Designing a minibinder against a DUF4265 domain protein

The target is a DUF4265 domain-containing protein from Actinomycetes. Its binding site spans exposed strands, a short helix, the amino terminus and a nearby loop.

Target sequence: MHREPVWRSQSDFIIATSIDGADTDVVTEQLWAKRIDDRHFELCCIPFFAHDLALGDLVQVDSAYMVEQVAKPSGRYVFRAFFDSLMLRTQEKVVQGLSTLGALLEWSSQSLVAIDARDVEHANELAEYLAQCESRGLLLYETGKARTA

Starting binder, 89 residues: MDLEKLRELLEKLADALTASASGEISLPELIERTNALKAIATRAEFNVIMDVYVEHDEFAKYAAATGLGTPEAYREKARALVEKYLRLQ

Modelled complex:
Amino acid sequence: MHREPVWRSQSDFIIATSIDGADTDVVTEQLWAKRIDDRHFELCCIPFFAHDLALGDLVQVDSAYMVEQVAKPSGRYVFRAFFDSLMLRTQEKVVQGLSTLGALLEWSSQSLVAIDARDVEHANELAEYLAQCESRGLLLYETGKARTA
Amino acid sequence: MDLEKLRELLEKLADALTASASGEISLPELIERTNALKAIATRAEFNVIMDVYVEHDEFAKYAAATGLGTPEAYREKARALVEKYLRLQ
């Protein structure tokens, strides 16, 4: 569960999504959302595990509040960065660089951060920074694949 | 804030959290029950509901991962959180 979603003050609902990945034991992710109508919700957090979801996406849910589809992409992007025990020494400086570039961050644990980019230009800037950090062994990262159509 | 109403909301939340952590109800059922409480909550009451929800969820995951999770432990934690957050108001 997200402890401090970046848009907590806008959130008024909990929804969930199934995690379809071979690389994690997590089978569902609970998400903070703003209710738009009975079936549509705006995401108020940066997903840690879900693919193709991003902060601000308008999603449609089923009767159990499980995400069925993205009704309207927000145009925002998600990255995830992982820091193993050897990478923690430099973590603060690396994370400060993300903040200096204007990224919003949410921490799943000490070792896993979700990163929001506000648009494609910001995503390209953050991806370049993350790739440089990864090439230097300071983190591992991946995209959330939640790109605007 | 109406502390009597808040207590009633939090006690229902505690029952749902305990049941979910104990495997008695599914995650969709927990979400449905929690969202039903939020539908009648003020913004201030919703913030407290979510503080209790998140803190109990973290405890339940820790307890399950370390072998300390029992229905009694989940219930005791939920009741302690209700009293903690009522005192903080």

The binder's second and third helices lie across the site, around target Ile14. Every change below is made to the binder, beginning from the best design so far. All structures, and all judgments of whether binding rises, falls or holds, are computed rather than measured.

1. The first round changes Ile31, which rests on target Ile14 and Tyr65, to Glu. Predicted engagement with the target fades sharply, and no reliable bound arrangement emerges. Burying a charge against these hydrophobic side chains is probably too costly. Ile31 stays.

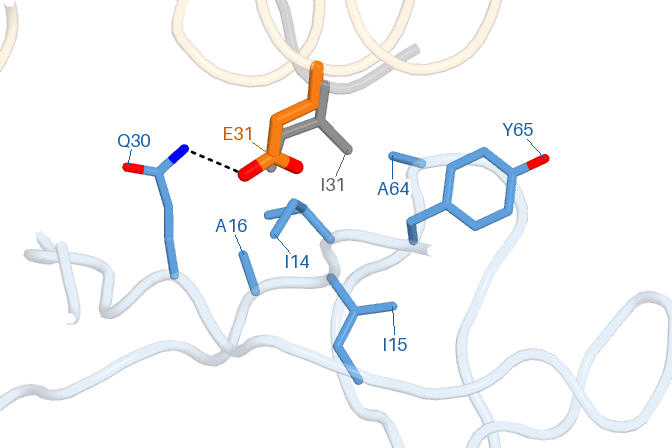
Ile31 to Glu near target Ile14 and Tyr65, with the old side chain gray, the new one orange and target residues blue. Throughout, dashed lines are the polar contacts of just the one model drawn; the text counts only contacts that most of the models share.

2. Ala39, in the second helix, has no steady target contact and is changed to Leu. Predicted engagement improves. Leu39 reaches target Phe13, and binder Asn35 gains contact with target Tyr65. The longer side chain probably covers aromatic surface that alanine cannot reach. This becomes the best design so far.

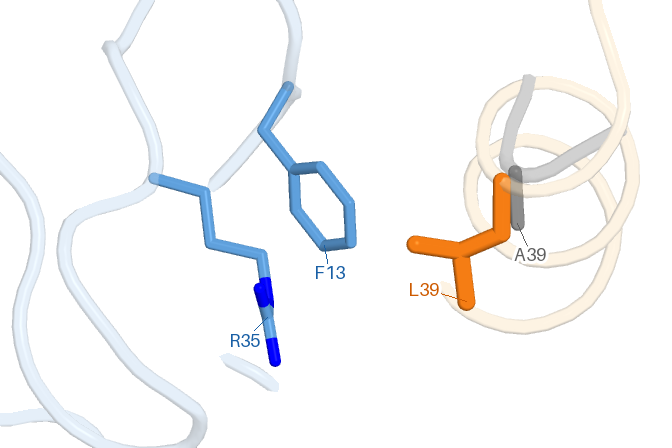
Ala39 to Leu, with target Phe13 and Arg35.

3. This round combines Leu39 to His, Arg43 to Met and Phe46 to Met. Leu39 touches target Phe13, Arg43 hydrogen-bonds to the target's Ser11 backbone, and Phe46 lies against target Ser11 and Asp12. Predicted affinity falls steeply, leaving no dependable model of the complex. Lost hydrogen bonding and altered packing may both contribute, and all three changes are dropped.

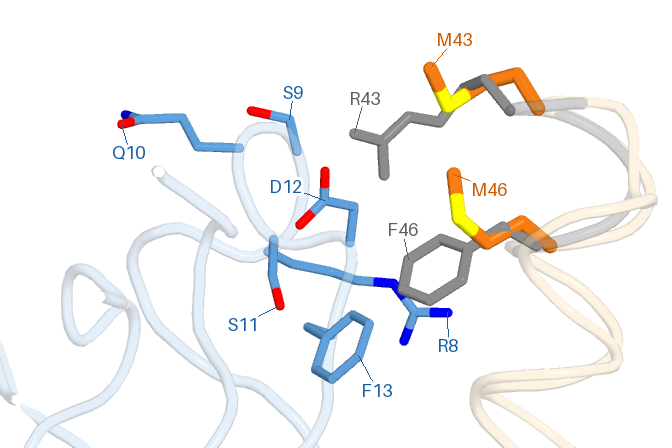
Arg43 to Met and Phe46 to Met, alongside target Arg8 through Phe13.

4. Pro28 changes to Asn, Tyr53 to Lys and Glu58 to Asn. Pro28 grazes target Ala64. Tyr53 contacts target Met1, Ile14 and Gln30, hydrogen-bonding to the last, while Glu58 forms a salt bridge with target Arg3. In the model, the variant badly underperforms the best design so far. Lys53 keeps the hydrogen bond but loses packing on target Ile14 and Gln30, Asn58 loses the salt bridge, and binder Leu39 leaves target Phe13. Any of these losses could matter, and the set is discarded.

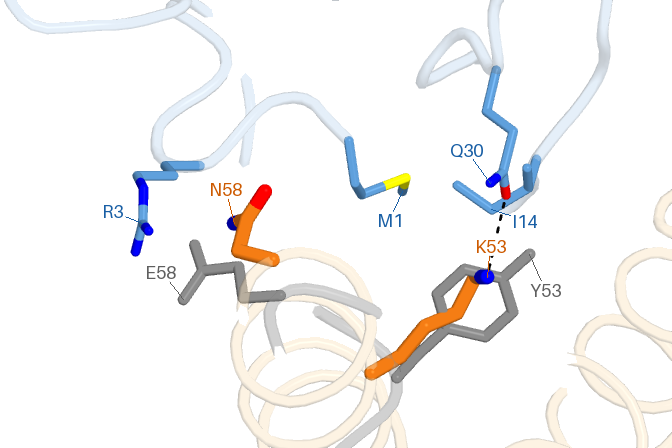
Tyr53 to Lys and Glu58 to Asn, with target Met1, Arg3, Ile14 and Gln30.

5. Thr34, at the fringe of target Ile14, is changed to Ile. Engagement likely weakens greatly. Ile34 finds no steady partner, and binder Tyr53 stops packing against target Gln30, although binder Lys38 gains target Asp12 and Phe13. The extra bulk may shift the helices, but the contacts do not explain so large a loss. Thr34 stays.

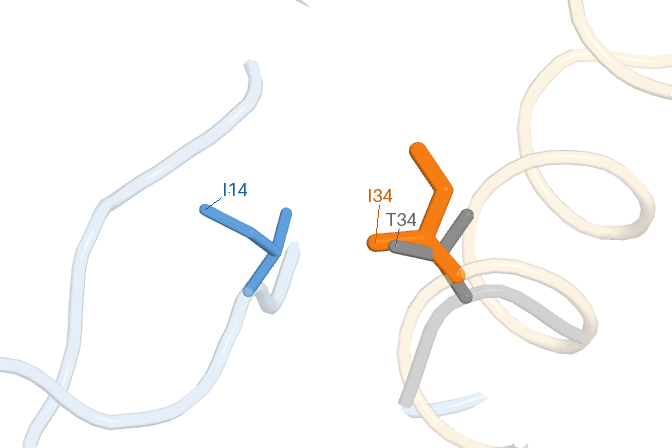
Thr34 to Ile beside target Ile14.

6. Arg43, the partner of the target's Ser11 backbone, is changed to Tyr. The computed effect on engagement is a large reduction. Tyr43 instead rests on target Ser9 and bonds to its backbone. A rigid, neutral ring probably suits these backbone oxygens less well than arginine's flexible, charged donor group. Arg43 is retained.

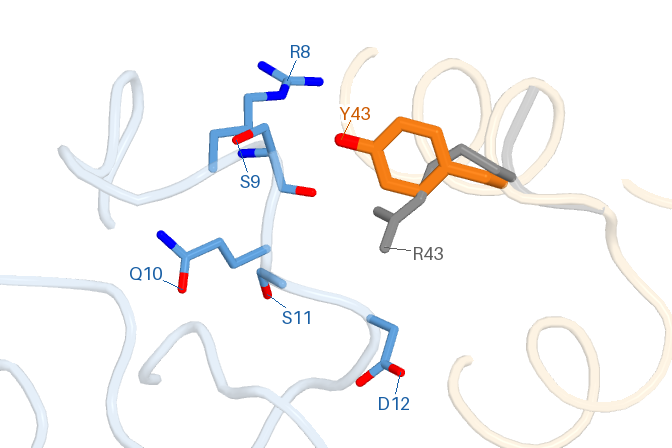
Arg43 to Tyr near target Ser9 and Ser11.

7. Ile31 and Phe46 both change to Lys, and Asn47 to Asp. Ile31 covers target Ile14 and Tyr65, Phe46 covers target Ser11 and Asp12, and Asn47 makes a backbone hydrogen bond with target Arg8. Predicted affinity plunges, and the binder has no trustworthy placement. Charge at position 31 is a plausible cause, as in round 1, though it is not isolated here. None of the three is kept.

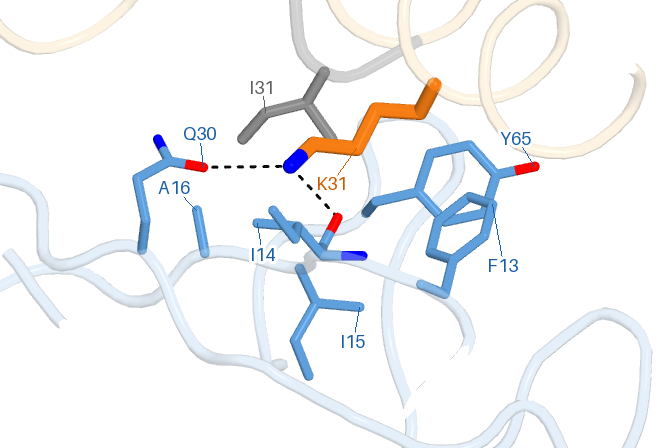
Ile31 to Lys, with target Ile14, Gln30 and Tyr65.

8. Leu27 changes to Gly, Phe46 to Tyr and Glu58 to Ala. The old residues touch, respectively, target Thr28 and Gln30, target Ser11 and Asp12, and target Arg3. The variant is expected to bind less well than the best design so far. Tyr46 adds a hydrogen bond to target Ser11, but Gly27 and Ala58 lose their partners, and binder Ile31 slips off target Ile14. Lost packing and the missing salt bridge probably outweigh the new bond, and the variant is set aside.

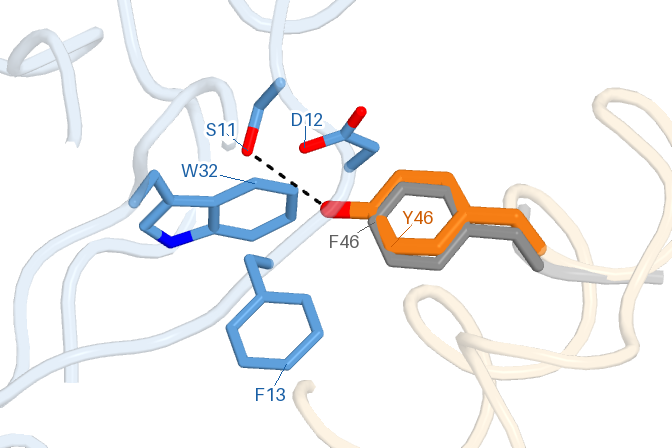
Phe46 to Tyr among target Ser11, Asp12, Phe13 and Trp32.

9. Leu27 changes to Ile, Glu32 to Val and Asn47 to Asp. Leu27 sits on target Thr28 and Gln30, Glu32 only brushes target Tyr65, and Asn47 has its backbone bond with target Arg8. Engagement likely intensifies. Ile27 keeps both contacts, Val32 settles against target Ala64 and Tyr65, and Asp47 adds a salt bridge to target Arg8. Binder Pro28, Thr34 and Lys38 also pick up target Met66, Ile14 and Asp12, respectively. Hydrophobic coverage and charge pairing may both help, and all three changes enter the best design so far.

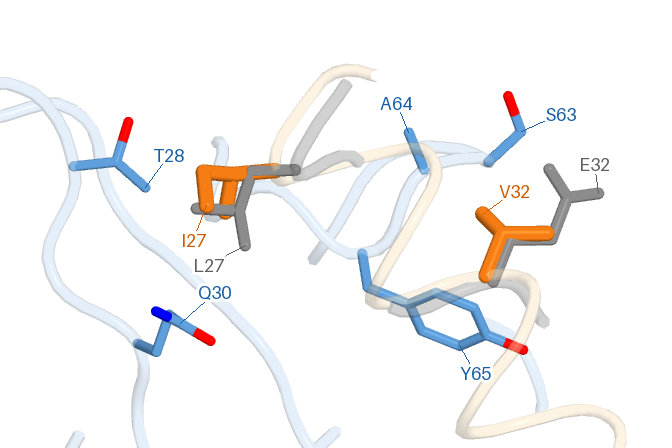
Leu27 to Ile and Glu32 to Val, with target Thr28, Gln30, Ala64 and Tyr65.

10. Ile27, against target Thr28 and Gln30, is changed to Arg. Modelled engagement is much reduced. Arg27 hydrogen-bonds to target Thr28 and still touches Gln30, but binder Pro28 loses target Met66. Although these two partners are polar, their exposed carbon atoms seem better served by a compact hydrophobic side chain. Ile27 stays.

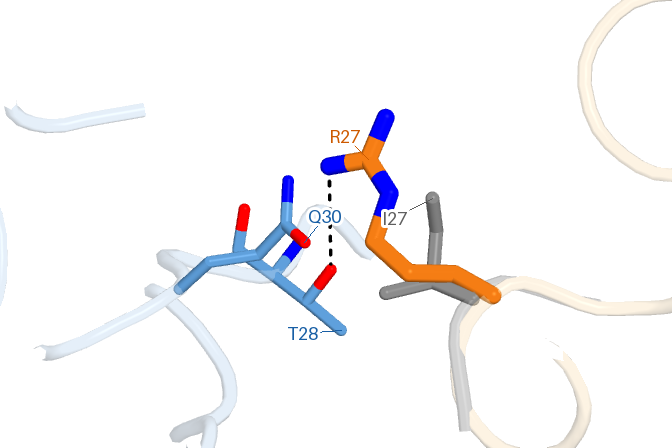
Ile27 to Arg beside target Thr28 and Gln30.

11. Phe46, lying on target Ser11 and Asp12, is changed to Tyr, this time alone. Predicted affinity stays about level. Tyr46 preserves the packing and bonds to both the side chain and backbone of target Ser11, while binder Asp47 loses its salt bridge to target Arg8. Gain and loss may cancel, which suggests that the other changes caused the decline in round 8. Phe46 remains.

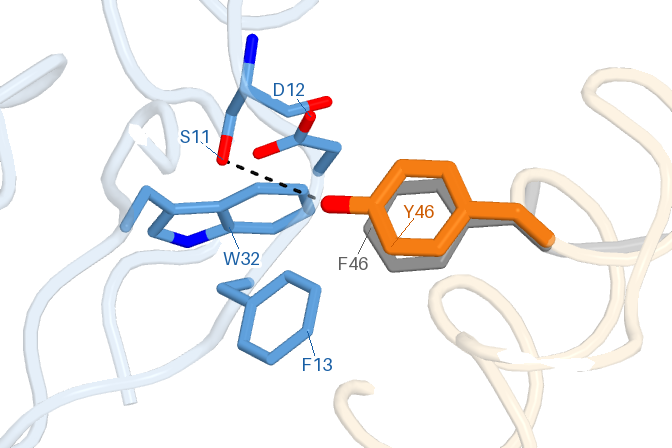
Phe46 to Tyr, with target Ser11, Asp12, Phe13 and Trp32.

12. Arg43, now bonded to the backbone of target Arg8, Ser9 and Ser11, is changed to Lys. The modelled binder underperforms the best design so far. Lys43 holds only target Ser11, binder Phe46 loses contact with that serine, and the binder's Asp47 salt bridge disappears. Charge alone appears insufficient, since arginine's broad tip can reach several acceptors at once. Arg43 stays.

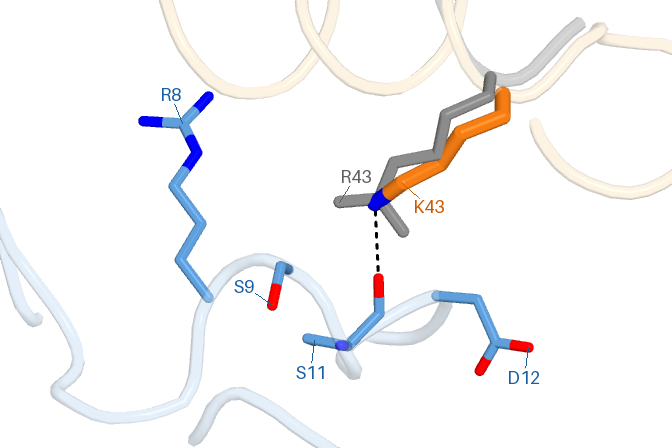
Arg43 to Lys near target Arg8, Ser9 and Ser11.

13. Tyr53, which contacts target Met1 and Ile14 and hydrogen-bonds to target Gln30, is changed to Phe. Engagement likely fades. Phe53 still touches target Met1 and Gln30 but loses the hydrogen bond and the Ile14 contact. Together with round 4, this suggests that the position needs both the ring and its hydroxyl. Tyr53 is retained.

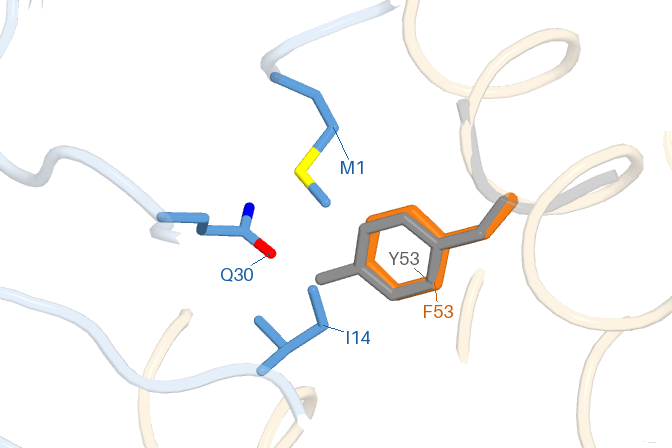
Tyr53 to Phe among target Met1, Ile14 and Gln30.

14. Met50, packed against target Ile14 and Trp32, is changed to Leu. The predicted effect is a severe drop in engagement. Leu50 touches the same two residues, and the only loss is between binder Phe46 and target Ser11, so contacts explain little. Methionine's unbranched, flexible chain may simply fit this space better. Met50 stays.

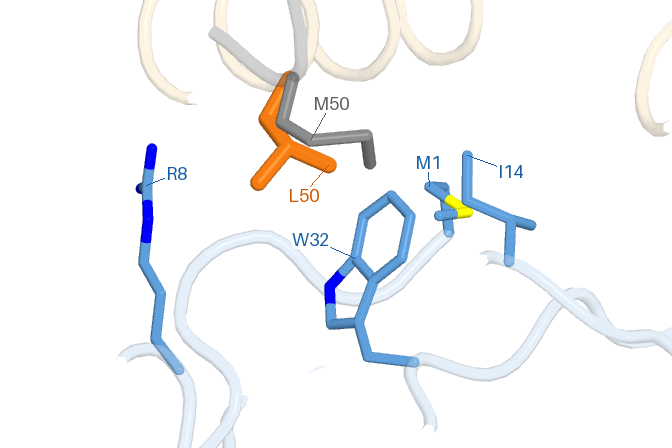
Met50 to Leu next to target Ile14 and Trp32.

15. Ile31, on target Ile14 and Tyr65, is changed to Pro. Computed affinity falls a long way. Pro31 scarcely reaches target Ile14, and binder Ile27, Pro28 and Thr34 each lose a contact. Proline offers less packing surface and cannot donate a backbone hydrogen bond, so it probably also distorts the second helix. The change is dropped.

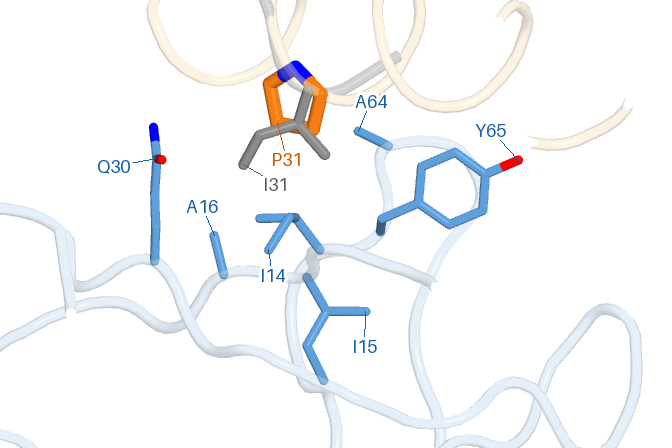
Ile31 to Pro near target Ile14 and Tyr65.

16. Val54, which touches target Arg3, is changed to Phe. The variant is predicted to trail the best design so far. Phe54 spreads across target Met1, His2 and Arg3, but binder Thr34 and Lys38 lose their hold on target Asp12 through Ile14. The large ring may tilt the binder, trading central contacts for peripheral ones. Val54 remains.

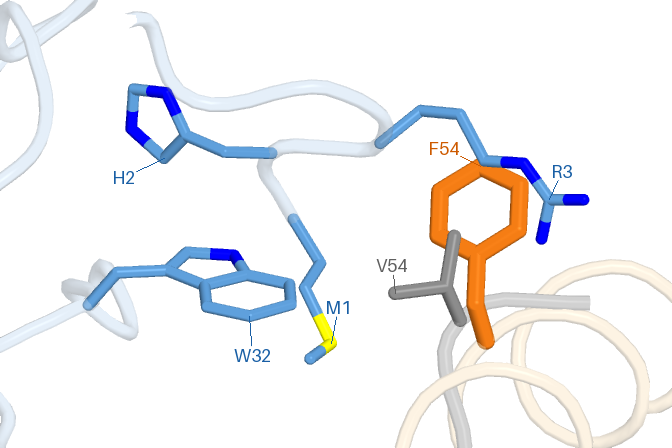
Val54 to Phe beside target Met1, His2 and Arg3.

17. Val32, against target Ala64 and Tyr65, is changed to Ala. Engagement likely declines. Ala32 leaves target Ala64 and only skims Tyr65. Neither alanine nor the original glutamate packs well here, so valine's hydrophobic branches probably contribute part of the gain in round 9. Val32 stays.

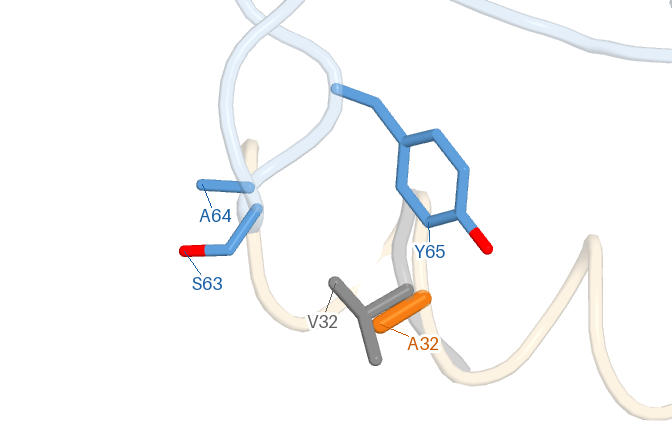
Val32 to Ala, with target Ser63, Ala64 and Tyr65.

18. Ile31 changes to Met, Lys38 to Glu and Asp47 to Glu. The old residues engage, respectively, target Ile14 and Tyr65, target Asp12 and Phe13, and target Arg8. Modelled engagement is greatly reduced. Met31 extends to target Ile15, Ala16 and Gln30, but binder Thr34 and Tyr53 lose target Ile14. Glu38 makes only glancing contacts, and Glu47 keeps the salt bridge without the backbone bond. Crowding by Met31 or repulsion between Glu38 and target Asp12 could be responsible. The set is discarded.

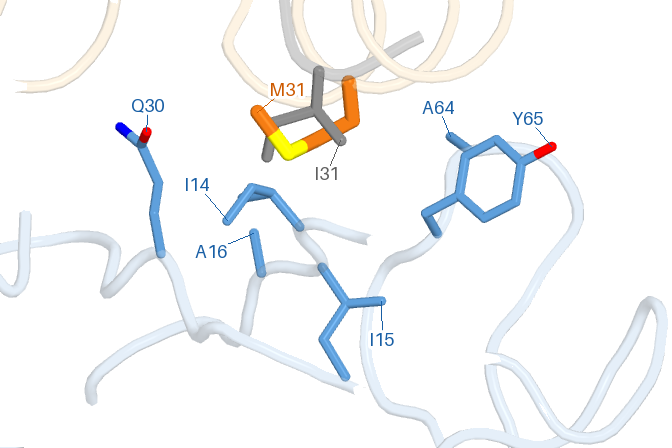
Ile31 to Met among target Ile14, Ile15, Ala16, Gln30 and Tyr65.

19. Lys38, which lies on target Asp12 and Phe13, is changed to Asn. Predicted affinity rises. Asn38 touches only target Phe13, while binder Phe46 gains target Trp32 and binder Asp57 stops packing on target Met1. A shorter, neutral side chain may let the helices seat better, though the contacts leave the cause uncertain. The change is kept.

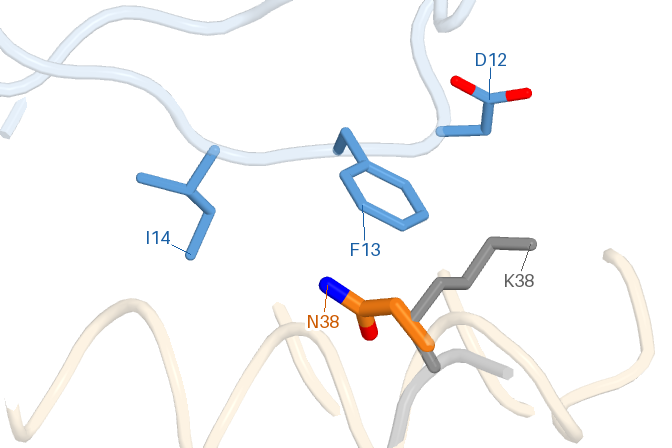
Lys38 to Asn near target Asp12, Phe13 and Ile14.

The round 19 design is the best overall. It carries Leu27 to Ile, Glu32 to Val, Lys38 to Asn, Ala39 to Leu and Asn47 to Asp. Its interface is modelled with confidence, and it is predicted to bind far better than the starting design.

Final sequence: MDLEKLRELLEKLADALTASASGEISIPELIVRTNALNLIATRAEFDVIMDVYVEHDEFAKYAAATGLGTPEAYREKARALVEKYLRLQ

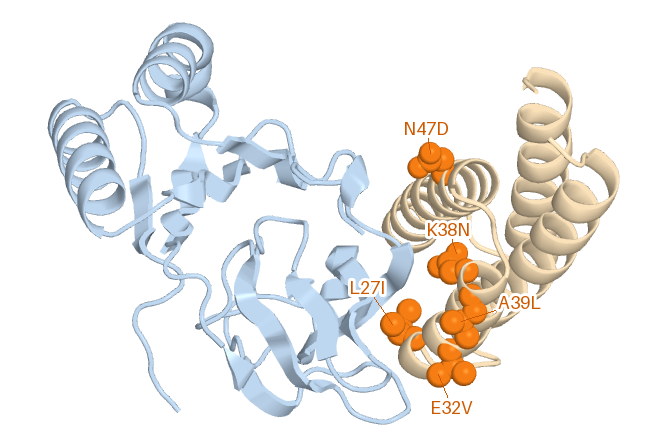
The final complex, with the target pale blue, the binder pale orange and side chains that differ from the start as orange spheres.

For this target, the predictions favor a closely fitted hydrophobic center. Binder Ile31 and Met50 cover target Ile14 and its neighbors Tyr65 and Trp32. Medium aliphatic side chains at binder positions 27, 32 and 39 extend that coverage to target Gln30, Ala64 and Phe13. Position 46 accepts Phe or Tyr, while positions 34, 38 and 54 do best with modest side chains: Thr, Asn and Val.

Around this center, the models favor specific polar partners: binder Arg43 for the target backbone near Ser9 and Ser11, and binder Tyr53 for target Gln30. Binder Asn35 bonds to the target's Ile14 backbone, Asp47 and Asp51 pair with target Arg8, and Glu58 with target Arg3, although none of these four is tested alone. The predictions argue against charge at binder positions 27 and 31, proline at 31, leucine at 50, alanine at 32 and added bulk at 34 or 54. An extra contact or hydrogen bond is expected to help only if it leaves the rest of the fit intact.